# Editing a nanobody against an MSBL1 antitoxin

The target is an antitoxin from candidate division MSBL1: MSETVERGGEIRKDPNICDGAPVVEGTRTRVLDIVIAFEHEGLSPDEIVDRYPQLDLGDVHSALSYYYKNVEEIKEALRKKDELWAEK

We start from this nanobody, numbered sequentially like the target: EVQLVESGGGLVQTGGSLRLSCTASGSISSLNNMGWYRQVPGTQYELVAGIFRRGLKIYEDSVKGRFTISRDNAKNTLYLQMNSLKPEDTGMYYCAGFSIRLITLSWGQGTQVTVSS

Predicted complex (target, then binder):
Amino acid sequence: MSETVERGGEIRKDPNICDGAPVVEGTRTRVLDIVIAFEHEGLSPDEIVDRYPQLDLGDVHSALSYYYKNVEEIKEALRKKDELWAEK
Amino acid sequence: EVQLVESGGGLVQTGGSLRLSCTASGSISSLNNMGWYRQVPGTQYELVAGIFRRGLKIYEDSVKGRFTISRDNAKNTLYLQMNSLKPEDTGMYYCAGFSIRLITLSWGQGTQVTVSS
């Protein structure tokens, strides 16, 4: 009974990675990157894995779960990104 | 911006059922996701169930098998069917919807669910 179903990826915050933004553990891929790919660009989880070869489907689902559990945090992250774009 | 109004809360005994509704003032088909969250006063809110525009559903482990989220885009309404209710399900239940394009998060005013033993 091998335990290959254990967490396919965790979401971690490390101040030294992407300024502490939530990332898929072991990568520099932010949860926000996956959210934008899924929600804005309309990519399926399989298409996201194709774009980010360091990820597996478990990682994508973990990121989407984090997003739903932390919707205010993700909204604020998007807002800060927009504010940077609005600067002259 | 979508206005959300919840209804269907109430007092129910352990083992009972409730169906929550969240009616929107505008089309919910434009929202990337919608969800139900709950909060006991003095604590942080927590996700109960979510549904993405394309139909993917997410449930917290404590409610899997007991709660069902669904939406009816024609009626601009999100539903939460809550079965086998437990005292720990007591709280204020909020409907929320998020548009990533507009970077907007809309919350309803909440409906109280109280489960007595």

Nobody has measured binding here; every structure and outcome is a computed prediction.

## 1. Position 100

With methionine in place of Ile100, the binder is predicted to hold the target just as tightly. Both greasy side chains reach from CDR3 to the target's Glu39, His40 and Leu78. The starting design remains our template, the best so far.

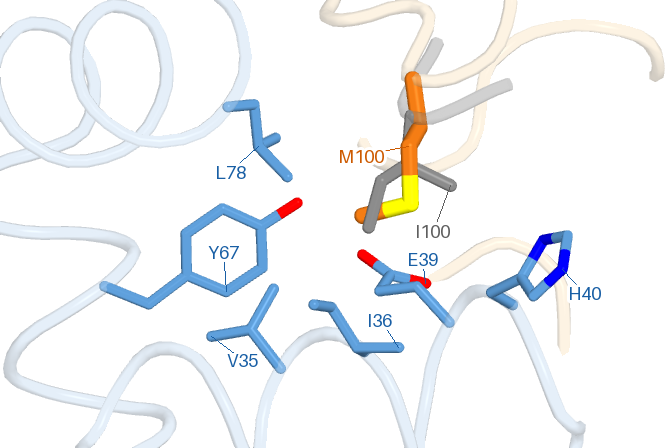
Methionine in place of Ile100 near the target's Glu39, His40 and Leu78, with the old side chain gray, the new orange and the target blue. The close-ups each come from a single predicted structure, whose polar contacts are dashed; the discussion ignores those that don't recur across predictions.

## 2. Positions 34, 58 and 100

Now take valine in place of Met34, tryptophan in place of Ile58 and lysine in place of Ile100. Predicted binding is impaired. In the template, Met34's backbone and Ile58 both engage the target's Tyr68. Lysine may bring charge to a greasy contact, but without a reliable pose we cannot single out an edit.

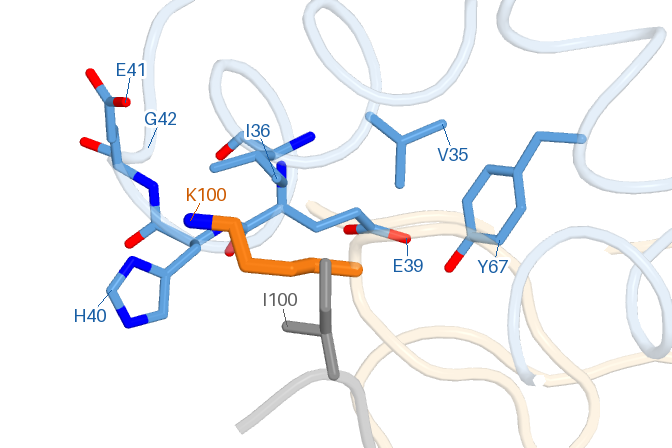
Lysine in place of Ile100, overlaid on the template's pose near the target's Glu39 and His40.

## 3. Positions 34, 52 and 98

What about glycine in place of Met34, valine in place of Phe52 and tyrosine in place of Phe98? Poorer predicted binding, and an uncertain pose. The template's Phe52 lies against the target's Phe38, Glu39, Leu64, Tyr67 and Tyr68, and its Phe98 against Tyr67, Lys75 and Leu78. Any of these edits could be responsible.

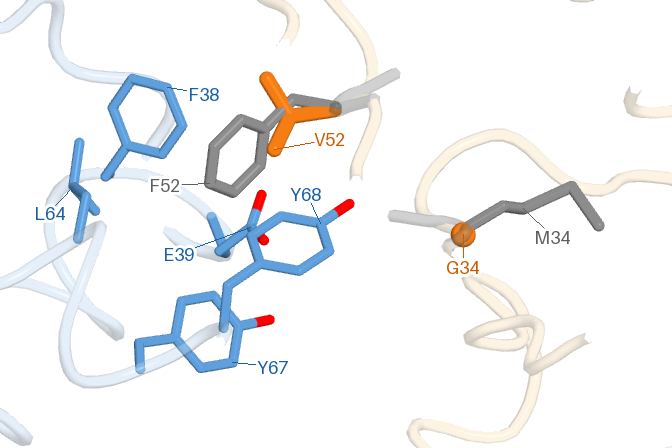
Valine in place of Phe52 and glycine in place of Met34, overlaid on the template's pose near the target's Phe38 and Tyr68.

## 4. Position 52

Proline in place of Phe52 yields a binder predicted to match the template, which stays. This CDR2 position keeps only the target's Phe38 and Tyr68. The binder's Met34 loses its backbone hydrogen bond to Tyr68, while its Asn33 gains packing against Tyr67. The big aromatic ring seems dispensable.

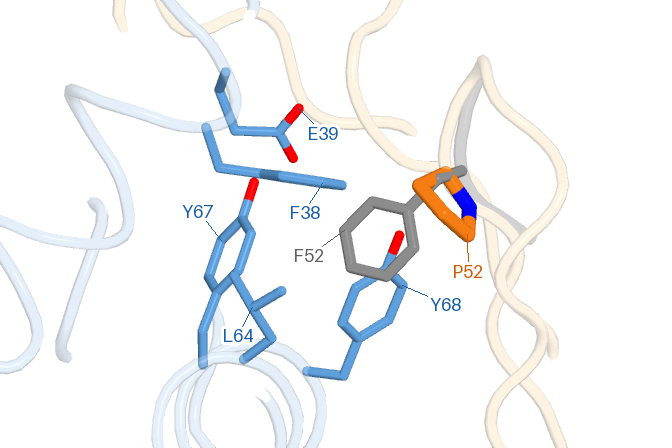
Proline in place of Phe52, beside the target's Phe38 and Tyr68.

## 5. Position 58

Put lysine in place of Ile58, and predicted binding goes down, with no dependable pose. Isoleucine in CDR2 rests against the target's Tyr68, and a flexible, charged chain probably makes a poorer cover for that ring.

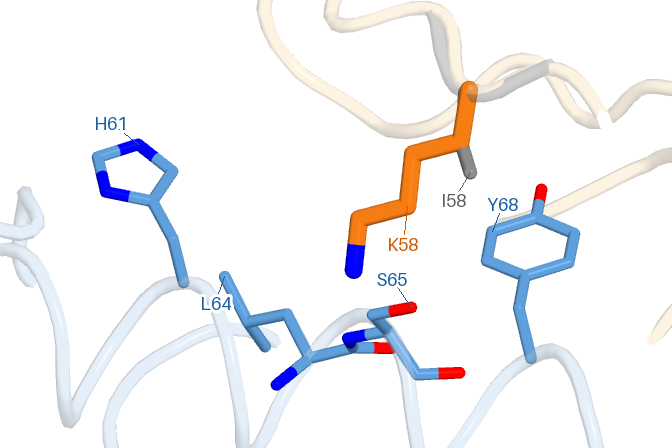
Lysine in place of Ile58, overlaid on the template's pose near the target's Leu64 and Tyr68.

## 6. Position 33

The binder with glutamate in place of Asn33 is expected to bind less avidly than the template. Asparagine in CDR1 hydrogen-bonds to the target's Glu39 and Tyr67 and touches Tyr68. The variant's pose is unresolved, but a negative charge beside Glu39 plausibly means repulsion.

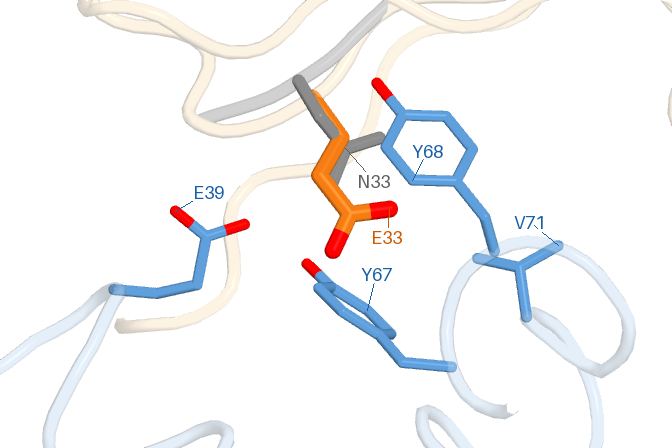
Glutamate in place of Asn33, overlaid on the template's pose near the target's Glu39 and Tyr67.

## 7. Position 54

With isoleucine in place of Arg54, the modelled binder holds on about as tightly. Arginine in CDR2 only grazes the target's Phe38, Gly42 and Leu43. Isoleucine settles against Phe38, to no evident benefit, so we keep the template.

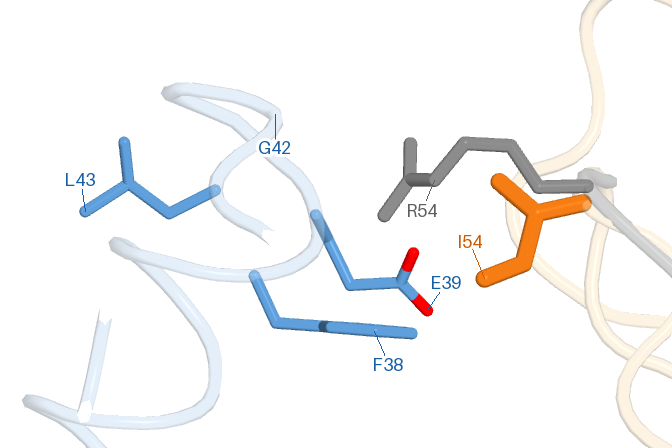
Isoleucine in place of Arg54, near the target's Phe38, Gly42 and Leu43.

## 8. Position 103

For methionine in place of Ile103, predicted binding is essentially unchanged, and the template stays. This CDR3 position keeps the target's Leu78 and Arg79 but lets go of Asp82, a contact that apparently matters little.

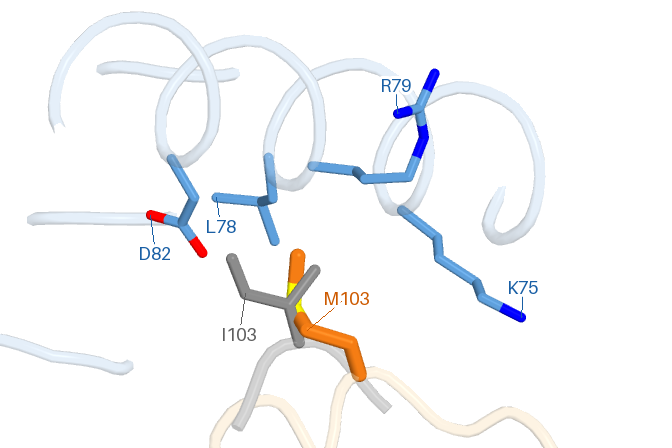
Methionine in place of Ile103, near the target's Leu78, Arg79 and Asp82.

## 9. Position 33

The verdict on methionine in place of Asn33: improved predicted binding. The hydrogen bonds to the target's Glu39 and Tyr67 give way to packing against Tyr67, Tyr68 and Val71, and the binder's Arg54 now leans on Phe38. Covering this greasy patch seems worth more than those bonds. This becomes the template.

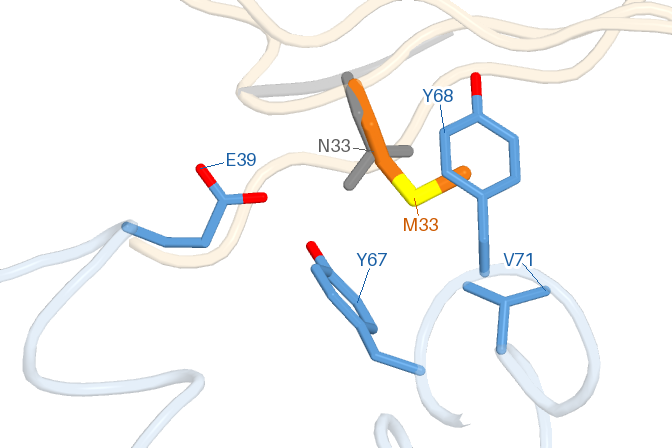
Methionine in place of Asn33, beside the target's Tyr67, Tyr68 and Val71.

## 10. Position 35

Serine in place of Gly35 yields a looser binder in the prediction. Glycine in CDR1 just brushes the target's Tyr68; serine makes no lasting contact. The binder's Asn32 gains a hydrogen bond to Glu39, but its Phe52 leaves that residue, and its Met34 and Ile51 lose their backbone bonds to Tyr68. Perhaps even a small side chain crowds this spot.

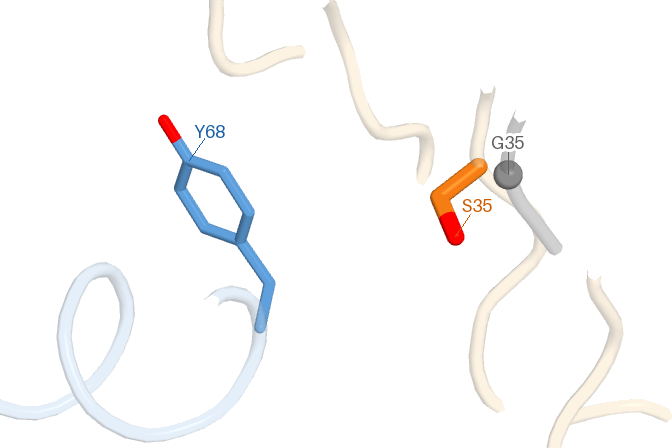
Serine in place of Gly35, near the target's Tyr68.

## 11. Positions 33, 52 and 100

Combine leucine in place of Met33, valine in place of Phe52 and phenylalanine in place of Ile100, and predicted binding goes up. Leucine keeps the target's Tyr68 and Val71, valine keeps only Tyr68, and phenylalanine adds Val35 and Ile36 to Glu39, His40 and Leu78. The binder's Asn32 gains a hydrogen bond to Glu39.

Notice that the binder's Met34 and Ile51 lose their backbone bonds to Tyr68 here too, so those are apparently not essential. Phenylalanine's wider hydrophobic reach may help, but no edit is isolated. All three enter the template.

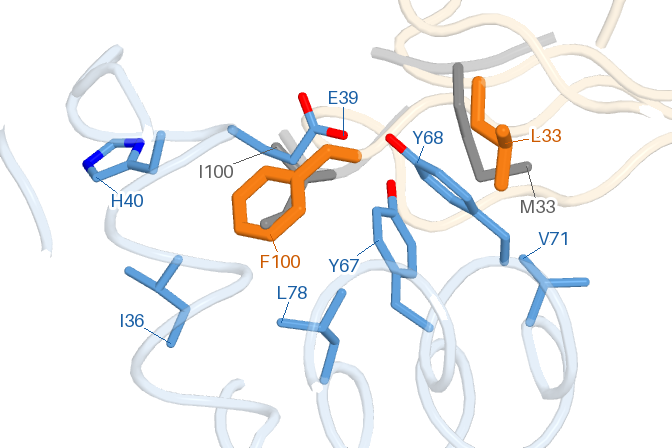
Phenylalanine in place of Ile100 and leucine in place of Met33, near the target's Ile36, Tyr68, Val71 and Leu78.

## 12. Positions 32, 98 and 100

With histidine in place of Asn32, tryptophan in place of Phe98 and methionine in place of Phe100, the binder is expected to bind far less avidly. No credible pose emerges. The edits jointly put at risk Asn32's hydrogen bond to the target's Glu39 and the packing of both CDR3 rings.

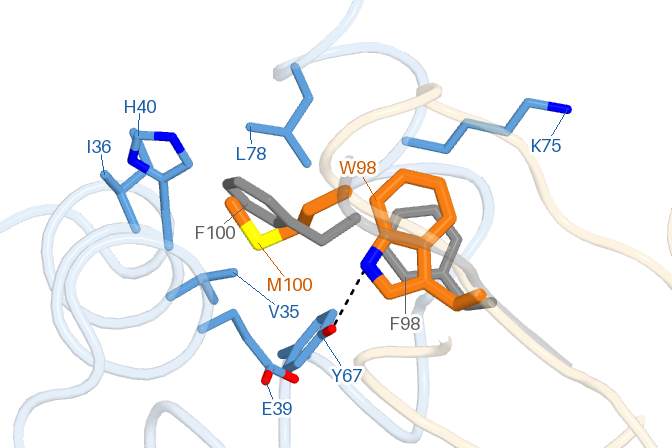
Methionine in place of Phe100 and tryptophan in place of Phe98, near the target's Ile36, Tyr67 and Leu78.

## 13. Positions 32, 33 and 100

With glutamine in place of Asn32, phenylalanine in place of Leu33 and leucine in place of Phe100, predicted binding is far less tight. The pose is uncertain. Extra bulk by the target's Tyr68, less by Ile36, or a longer reach toward Glu39 could each contribute.

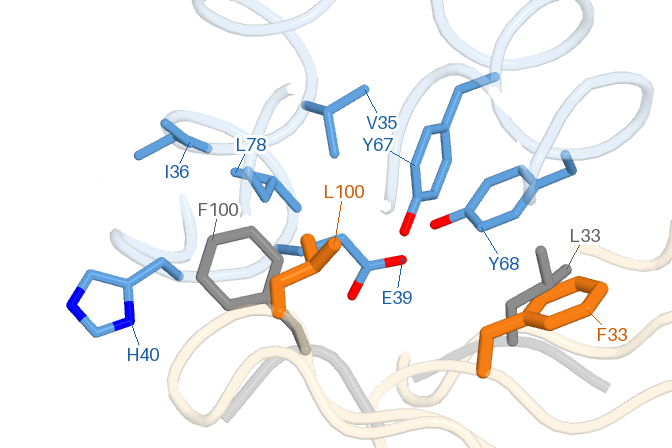
Leucine in place of Phe100 and phenylalanine in place of Leu33, near the target's Ile36, Glu39 and Tyr68.

## 14. Position 105

For phenylalanine in place of Leu105, predicted binding is severely impaired. Leucine in CDR3 fits against the target's Val71 and Glu72. A rigid, larger ring may not fit there, though we have no trustworthy pose to check.

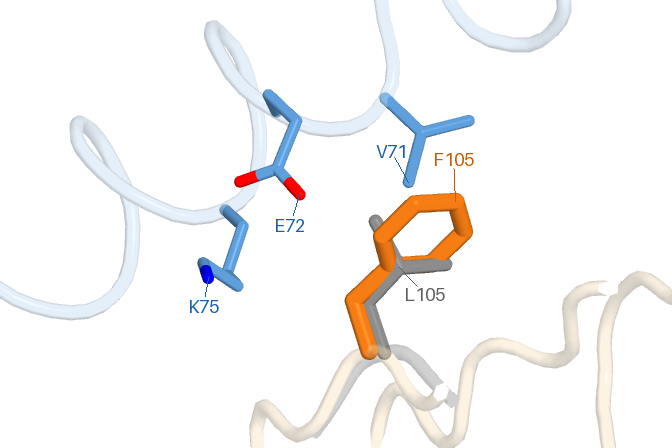
Phenylalanine in place of Leu105, near the target's Val71, Glu72 and Lys75.

## 15. Position 33

And tyrosine in place of Leu33? Poorer predicted binding. Tyrosine keeps the target's Tyr68 but loses Val71, suggesting that its shape suits the patch less well. A new hydrogen bond from the binder's framework Trp107 to the target's Glu72 does not compensate.

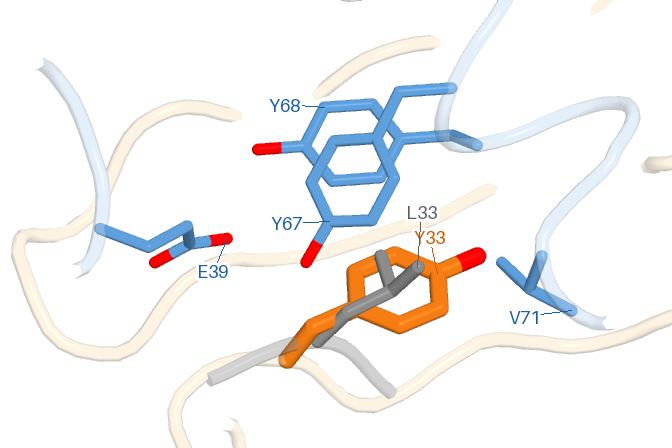
Tyrosine in place of Leu33, near the target's Tyr68 and Val71.

## 16. Positions 33, 100 and 105

Valine in place of Leu33, leucine in place of Phe100 and isoleucine in place of Leu105 yield a much looser predicted binder, with no settled pose. All remain hydrophobic, so size and branching probably matter around the target's Val71 or Ile36. We cannot say which edit costs most.

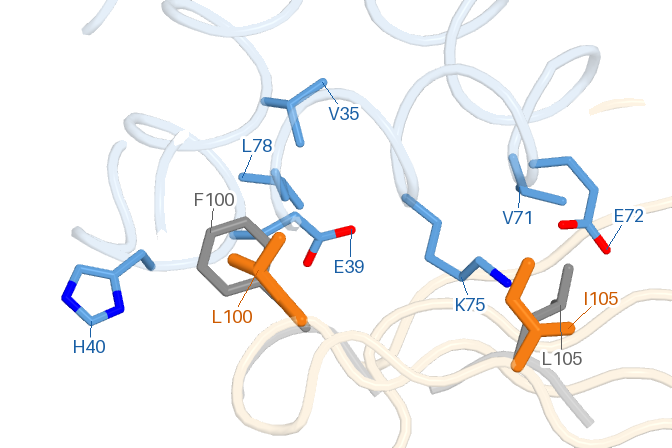
Leucine in place of Phe100 and isoleucine in place of Leu105, near the target's Val35, Val71 and Leu78.

## 17. Position 33

Put alanine in place of Leu33, and predicted binding falls sharply. As with tyrosine, the target's Tyr68 stays in contact, Val71 is lost, and the binder's Trp107 bonds to Glu72. A lone methyl group is presumably too short to span the patch.

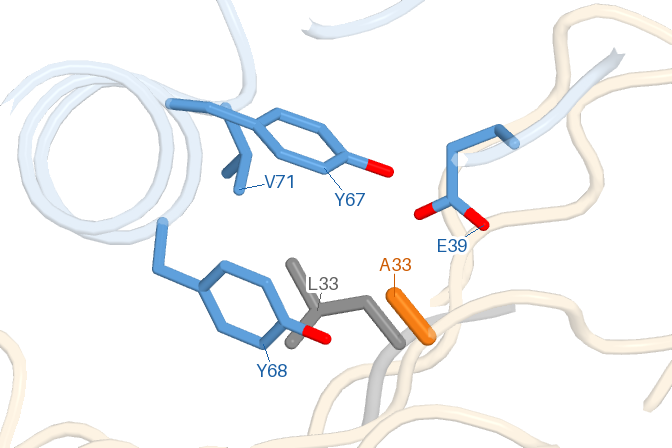
Alanine in place of Leu33, near the target's Tyr68 and Val71.

## 18. Positions 33, 52 and 54

The binder with threonine in place of Leu33, isoleucine in place of Val52 and histidine in place of Arg54 is expected to bind far less avidly. Threonine trades the target's Val71 for Tyr67, isoleucine adds Phe38, and histidine only skims Phe38. The binder's Phe98 also leaves Val71. Uncovering that valine fits the earlier pattern, though the edits are entangled.

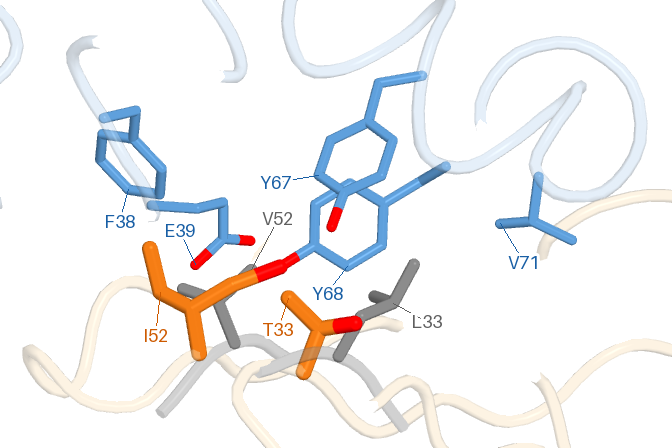
Threonine in place of Leu33 and isoleucine in place of Val52, near the target's Phe38, Tyr68 and Val71.

## 19. Position 56

With valine in place of Leu56, the binder is predicted to hold the target far more tightly. Leucine in CDR2 hardly reaches the target's Tyr68, valine makes no lasting contact, and the binder's Phe98 loses Leu78. These contacts do not explain the gain. We keep the edit.

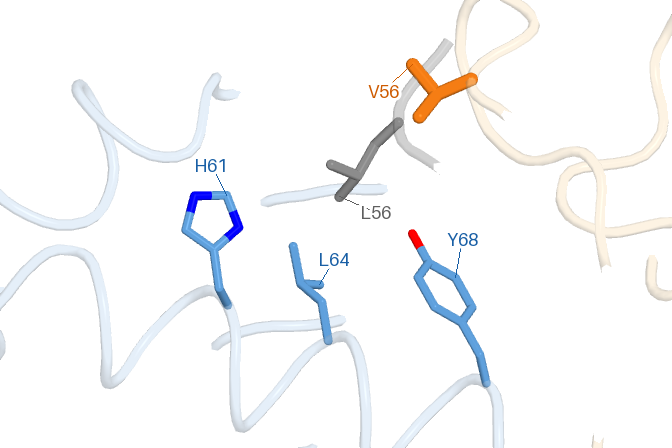
Valine in place of Leu56, near the target's His61, Leu64 and Tyr68.

## What this target wants

That last design is the best overall, with a confidently modelled interface and predicted binding far above the start. It carries leucine in place of Asn33, valine in place of Phe52, valine in place of Leu56 and phenylalanine in place of Ile100.

Its sequence is: EVQLVESGGGLVQTGGSLRLSCTASGSISSLNLMGWYRQVPGTQYELVAGIVRRGVKIYEDSVKGRFTISRDNAKNTLYLQMNSLKPEDTGMYYCAGFSFRLITLSWGQGTQVTVSS

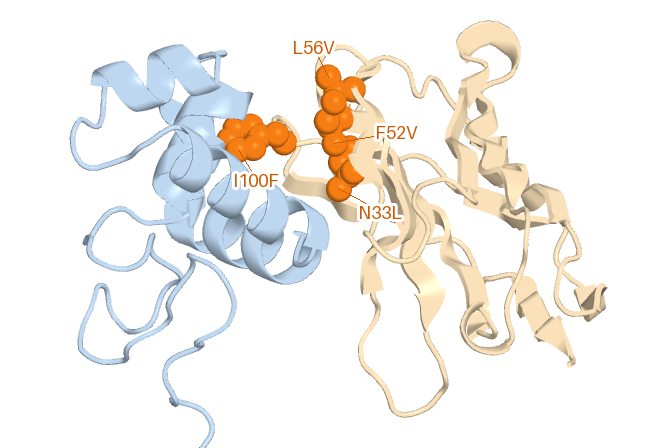
The final complex, target pale blue and binder pale orange, with side chains that differ from the start as orange spheres.

The predictions favor hydrophobic cover of the target's helices. At binder position 33, they favor leucine or methionine bridging the target's Tyr68 and Val71. The binder's Leu47, Val52 and Ile58 also surround Tyr68, and its Tyr37 bonds to that residue's backbone.

In CDR3, the favored design sets Phe98 against the target's Tyr67, Val71 and Lys75, Phe100 against Val35, Ile36, Glu39, His40 and Leu78, Ile103 against Leu78 and Arg79, and Leu105 against Val71, Glu72 and Lys75. Hydrogen bonds complete the interface: the binder's Asn32 to the target's Glu39, Trp107 to Glu72, and Arg53 to the backbone of Phe38, Gly42 and Leu43.

On the binder, the predictions favor keeping glycine at 35 and, for unclear reasons, valine at 56. They argue against glutamate, alanine or tyrosine at 33, lysine at 58, and phenylalanine at 105.